Swapping residues in a nanobody against a DUF3811 protein

The target is a DUF3811 domain-containing protein from Gammaproteobacteria: MNRLTNLTPAEKKFIDDAIAAAERAAGKKLNQPNRHIVLNRARAQIESQRYADRQRALREDERQQSDFAWSRPRAPRR

The starting binder, a nanobody numbered sequentially along its chain: EVQLQESGGGLVQAGGSLRLSCAASGSLSNFFFVGWYRQAPGKQREVVAVILLNEVIFYVDSVKGRFTISRDNAKNTVYLQMNSLKPEDTAVYYCNVGRLSGSGYGEWGKGTLVTVSS

A model of the two together, with the target as the first chain:
Amino acid sequence: MNRLTNLTPAEKKFIDDAIAAAERAAGKKLNQPNRHIVLNRARAQIESQRYADRQRALREDERQQSDFAWSRPRAPRR
Amino acid sequence: EVQLQESGGGLVQAGGSLRLSCAASGSLSNFFFVGWYRQAPGKQREVVAVILLNEVIFYVDSVKGRFTISRDNAKNTVYLQMNSLKPEDTAVYYCNVGRLSGSGYGEWGKGTLVTVSS
């Protein structure tokens, strides 16, 4: 699977916005090498965000399993 | 949000030089672009020089070979070295930055006035 072939609409907009922002900042259209540099940085940020989302989901799953295991039995304590 | 303050402007004779500074309140290495812009009286603000992604530099054609943008990440400062100044370079100069996360330009500061006498 191409890592970016399944872009969400928000991710597609993010890439488009990155190109537009770069061209506005430079005051000119980007040639293909500079466009590629911007695309690669935007894709890297998308992959970083996807990785962070997966890690957050994994930590939540681990916490739920830990909370289940750490549930205090109602045994008397004296 | 980063705060920016321009300095270094002044009155200079044609052919002279000035170095502008832009002090940032935060790290410049995190920005998608850092740039200098200028606005002459009665005209729209235009791009002068930009560093994109910490590596690609753009200049407007009218300043190529005369102006140099640079930065010092340790001081969180971007510079514009302006050589061979011409009366048409007279303007208020601004720095600004942008982040990849879809924000446009940051807040514009007051700028620093450069006046080039003939």

All structures and outcomes here are computed rather than measured, so real binding may differ.

Does F58->S + S101->G weaken or strengthen the starting binder's hold on the target? In CDR2, F58 rests on target A26, K28 and L30; in CDR3, S101 grazes target F14 and Q45.

Prediction: Strengthens it. S58 only brushes A26 and K28, G101 grazes F14, and binder V56 gains target I37. Smaller side chains may let the loops settle closer. Both swaps are kept.

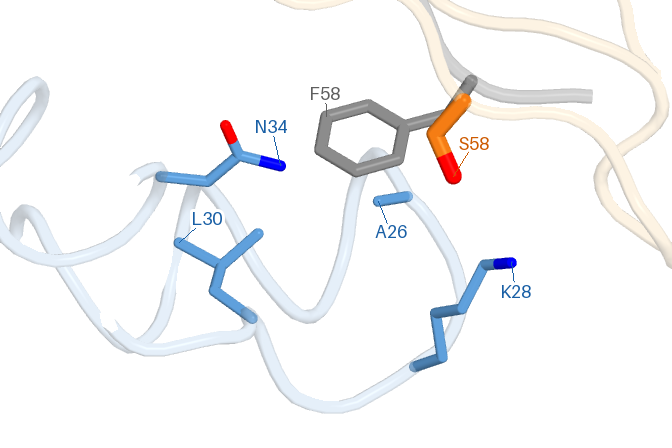
F58->S near target A26, K28 and L30, with the old side chain gray, the new one orange and target residues blue. In every panel, a dashed line is a polar contact in that particular model; the description keeps to bonds found in a majority of the models.

What is the binding outcome of L52->F + L100->F? CDR2's L52 touches target A22, and CDR3's L100 lies against target F14, A18, R41 and Q45.

Prediction: Greatly impaired binding, with no reliable placement of the binder. Either ring may be too bulky for a leucine's space. Neither swap is kept.

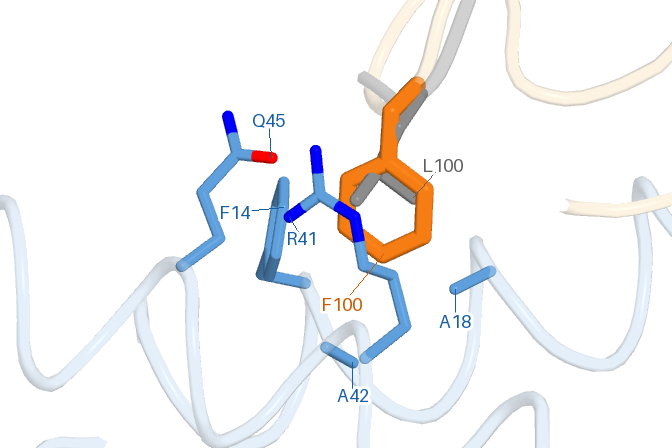
L100->F near target F14, A18, R41 and Q45.

Is L53->N + L100->E a gain or a loss? CDR2's L53 covers target I37, V38 and R41, which L100 also reaches.

Prediction: Seemingly a heavy loss, leaving no dependable pose, so the pair is dropped. Glutamate could in principle pair with R41, but burying polar groups against this largely hydrophobic surface probably costs more.

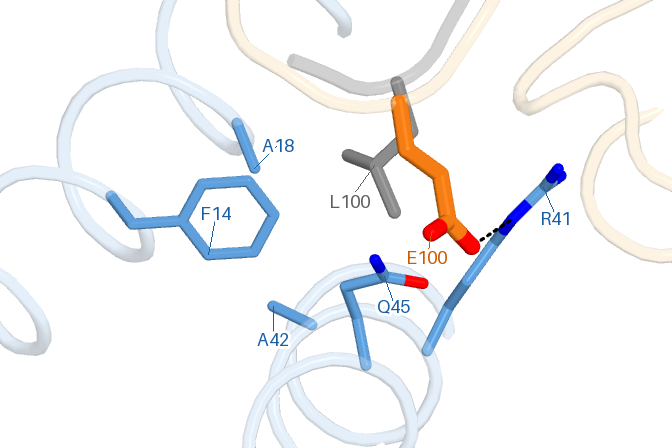
L100->E near target F14, A18 and R41.

Is the binder worse after L52->I + S58->R than the best design so far? L52 meets target A22, while S58 skims target A26 and K28.

Prediction: Yes, it binds far worse and finds no clear position. Arginine may be repelled by target K28 and K29, though this step cannot separate the swaps. Both are discarded.

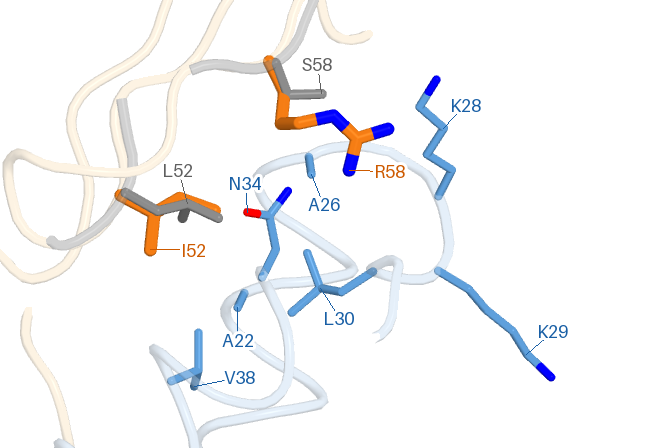
S58->R + L52->I near target A22, A26, K28 and K29.

After S58->F + L100->I, does the binder bind more or less avidly? S58 lightly touches target A26 and K28; L100 spans target F14, A18, R41 and Q45.

Prediction: Much less avidly, it seems, and the pair is dropped. F58 regains its original contacts, but I100 holds only F14, and binder V50 loses target A26. Isoleucine branches nearer the backbone and may lack leucine's reach.

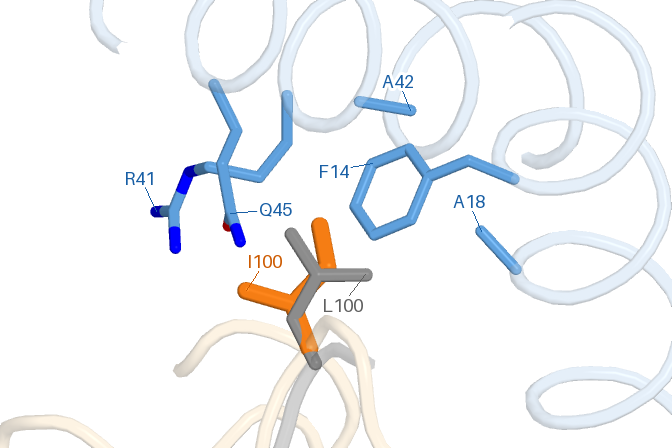
L100->I near target F14, A18, R41 and Q45.

What does V50->S + V56->P do to affinity? In CDR2, V50 sits against target A25 and A26, and V56 against target N34 and I37.

Prediction: Lowers it sharply, with no trustworthy pose. Serine gives up hydrophobic cover of the alanines, and proline may distort the loop. Both valines stay.

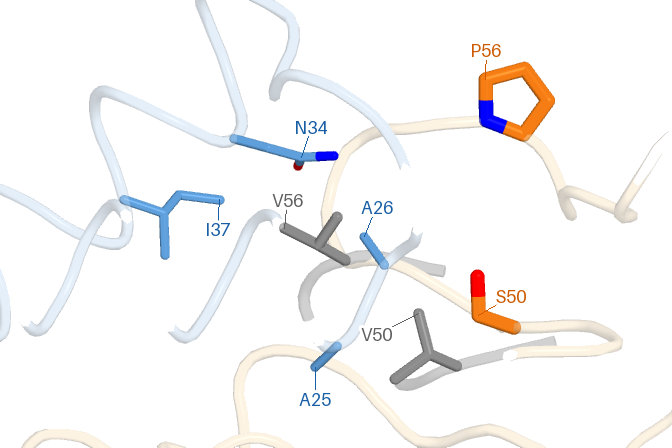
V50->S + V56->P near target A25, A26, N34 and I37.

Does F33->Y + L52->F weaken or strengthen the association? CDR1's F33 touches target A25, and L52 touches target A22.

Prediction: Weakens it greatly, leaving the placement uncertain, so neither is kept. F52 again accompanies a collapse, which suggests crowding, though tyrosine's hydroxyl could also contribute.

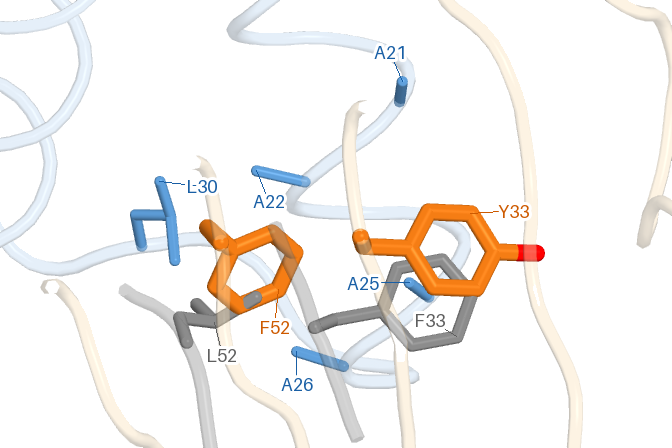
L52->F + F33->Y near target A22 and A25.

How does binding fare with L52->F + L53->R? These neighbours cover target A22 and target I37, V38 and R41, respectively.

Prediction: Severely impaired binding, with no convincing pose. Besides the suspect ring at 52, arginine brings positive charge toward R41. Both leucines remain.

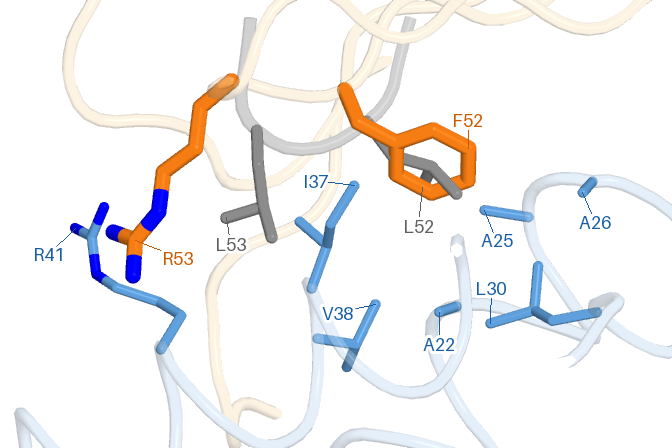
L52->F + L53->R, overlaid on the earlier design's pose, near target A22, V38 and R41.

Would you call L52->I + V56->I a gain or a loss? L52 contacts target A22, and V56 contacts target N34 and I37.

Prediction: Seemingly a gain, and both swaps carry forward. The isoleucines keep those partners, and binder E55 now meets target I37. Modest reshaping probably improves the hydrophobic fit. Since I52 is tolerated here, R58 looks the likelier culprit in their joint step.

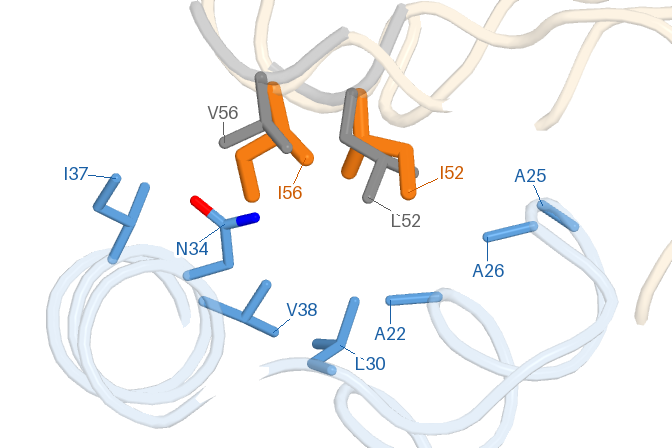
V56->I + L52->I near target A22, N34 and I37.

Does V50->F + L100->V leave a worse binder than the best design so far? V50 lies on target A25 and A26; L100 now touches target F14, A18 and Q45.

Prediction: Yes, it binds far worse, with no settled pose. Phenylalanine may overfill its space, while valine may fall short of the target. Neither is kept.

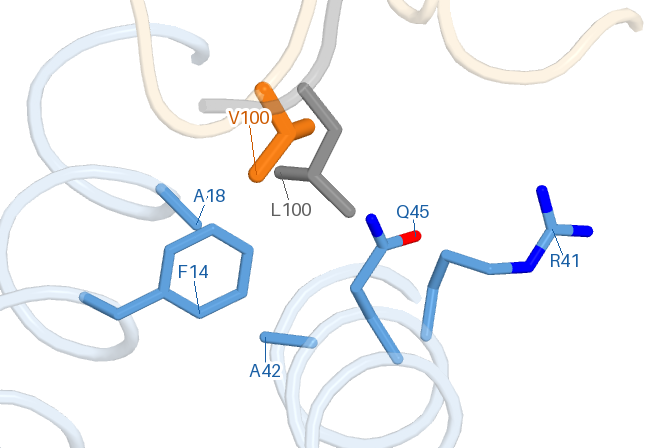
L100->V, overlaid on the earlier design's pose, near target F14, A18 and Q45.

With F32->G + E55->V, is binding more or less avid? CDR1's F32 covers target A21, A22 and V38, and CDR2's E55 leans on target I37.

Prediction: Less avid, it seems, so the pair is dropped. V55 keeps I37, but G32 makes no lasting contact. Binder L100 trades target F14 for A21 and A22, perhaps filling the ring's vacancy, and framework Y37 loses its hydrogen bond to the target's A25 backbone.

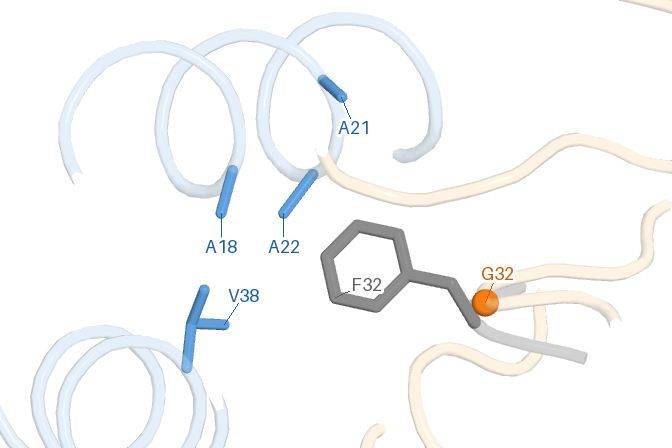
F32->G near target A21, A22 and V38.

What happens to affinity with V50->L + L53->W? V50 touches target A25 and A26; L53 touches target I37, V38 and R41.

Prediction: It falls. W53 reaches target A18, V38, R41 and A42, its backbone hydrogen-bonding to R41, with which binder E55 forms a salt bridge. But L50 and binder V47 lose A26, binder F32 loses V38, and binder Y37 loses its hydrogen bond. The added bulk may tilt the binder. Neither swap is kept.

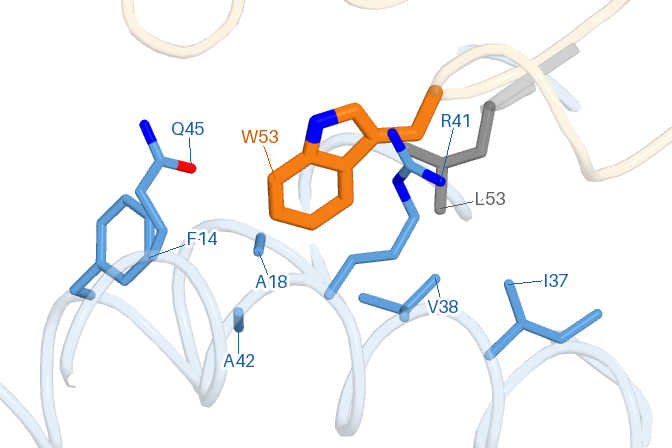
L53->W near target A18, V38, R41 and A42.

Does F33->W + G102->P weaken or strengthen the association? F33 rests on target A25, while CDR3's G102 has no persistent target contact.

Prediction: Strengthens it, and both swaps are kept. W33 stays on A25, and P102 remains off the target. Binder F32 trades target V38 for A18, I52 gains A25, and L53 loses I37 but gains a backbone hydrogen bond to R41. The broader ring may seat the helix better, or proline may steady CDR3.

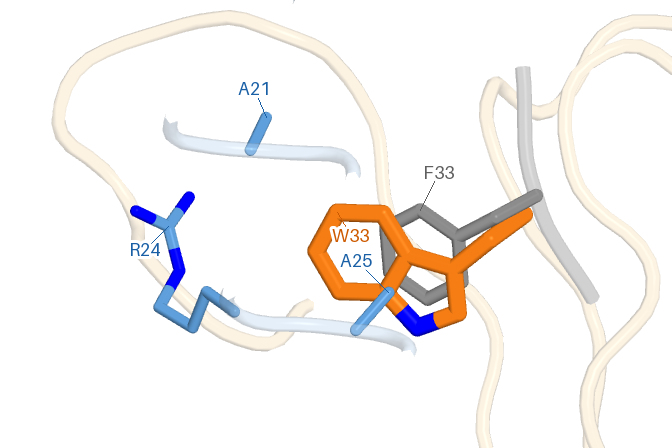
F33->W near target A21, R24 and A25.

What is the outcome of V50->I + E55->W? V50 contacts target A25 and A26; E55 touches target I37 and now has a salt bridge to R41.

Prediction: Greatly impaired binding, with no credible pose. Tryptophan cannot make the salt bridge, and position 50 may have no room to spare. Both swaps are discarded.

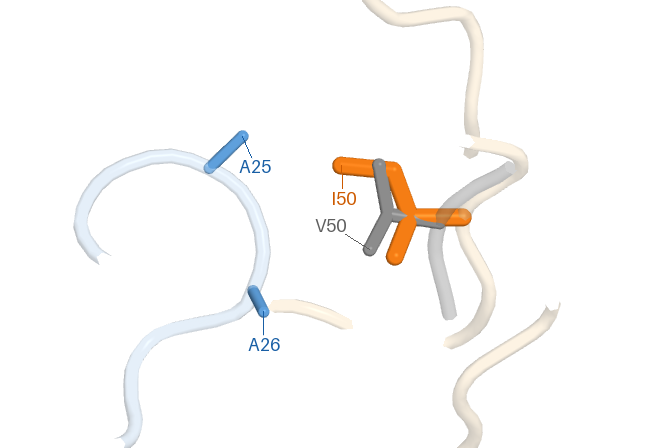
V50->I near target A25 and A26.

Is I52->L + G104->P a gain or a loss? I52 lies against target A22 and A25, and CDR3's G104 grazes target R24.

Prediction: Seemingly a large loss, so neither is kept. L52 retains only A22, and P104 still grazes R24. So small a contact change hardly explains the drop; proline may forbid a backbone shape that glycine allows.

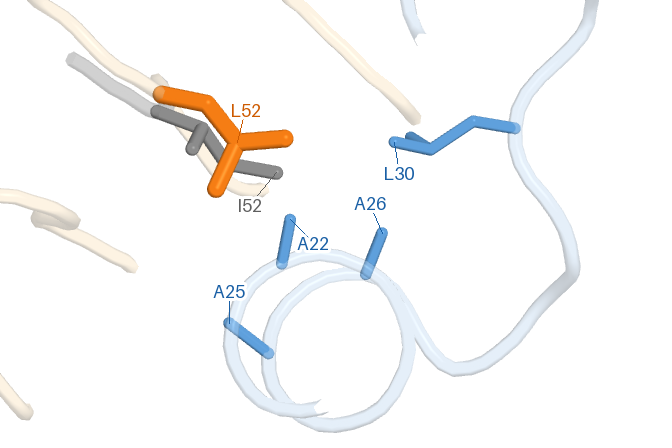
I52->L near target A22 and A25.

After F32->V + G104->M, does the binder bind more or less avidly? F32 covers target A18, A21 and A22, while G104 brushes target R24.

Prediction: Far less avidly, it seems, and the pair is dropped. Neither new residue stays in contact. Binder W33 gains target A21, L53 regains I37 and S58 hydrogen-bonds to K28, but I52 loses A25, and the hydrogen bond and salt bridge to R41 vanish. Losing the ring, the flexible glycine or both probably unseats the binder.

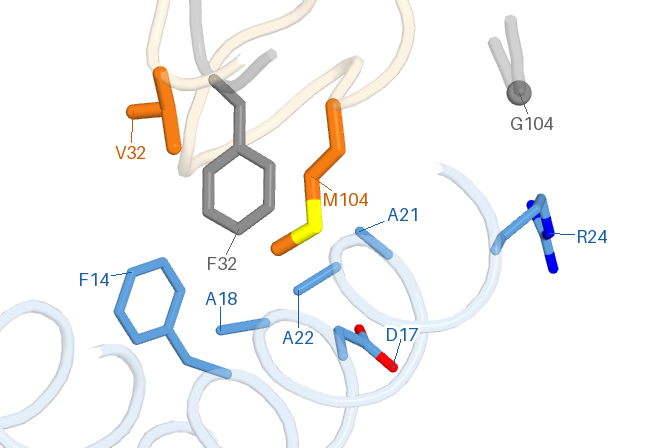
F32->V + G104->M near target A18, A21, A22 and R24.

The best design overall, predicted to bind far better than the start, carries F33->W + L52->I + V56->I + F58->S + S101->G + G102->P: EVQLQESGGGLVQAGGSLRLSCAASGSLSNFFWVGWYRQAPGKQREVVAVIILNEIISYVDSVKGRFTISRDNAKNTVYLQMNSLKPEDTAVYYCNVGRLGPSGYGEWGKGTLVTVSS

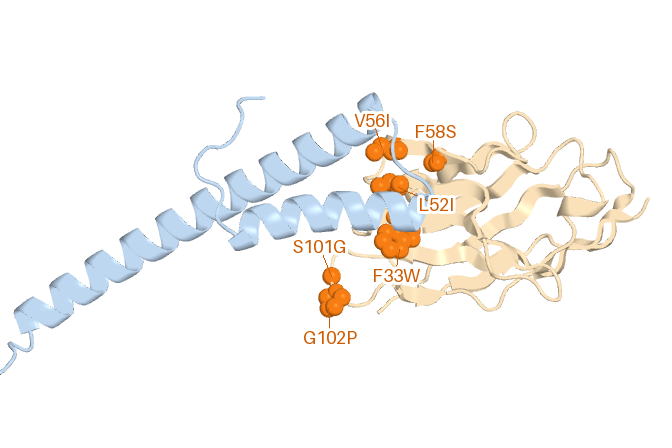
The final complex, with the target pale blue, the binder pale orange and changed side chains as orange spheres.

What does this target want from a binder? The predictions favor closely fitted hydrophobic cover of its alanine-rich helix: aromatic F32 and W33 over target A18, A21, A22 and A25, compact V50 and I52 over A22, A25 and A26, and L100 against F14 and A18. On the other helix, they favor L53 against target V38 and R41, I56 against N34 and I37, and acidic E55 paired with R41. Binder Y37 and Y59 add hydrogen bonds to the target's A25 and K28, and Y105 rests on R24.

Designs also fare best with small residues at binder positions 58 and 101, proline at 102 and glycine at 104. The predictions argue against shrinking F32, enlarging V50, placing a ring at 52, replacing L53 or L100, and bringing positive charge near target K28 or R41. Because every swap came paired with another, these single-position preferences remain inferences.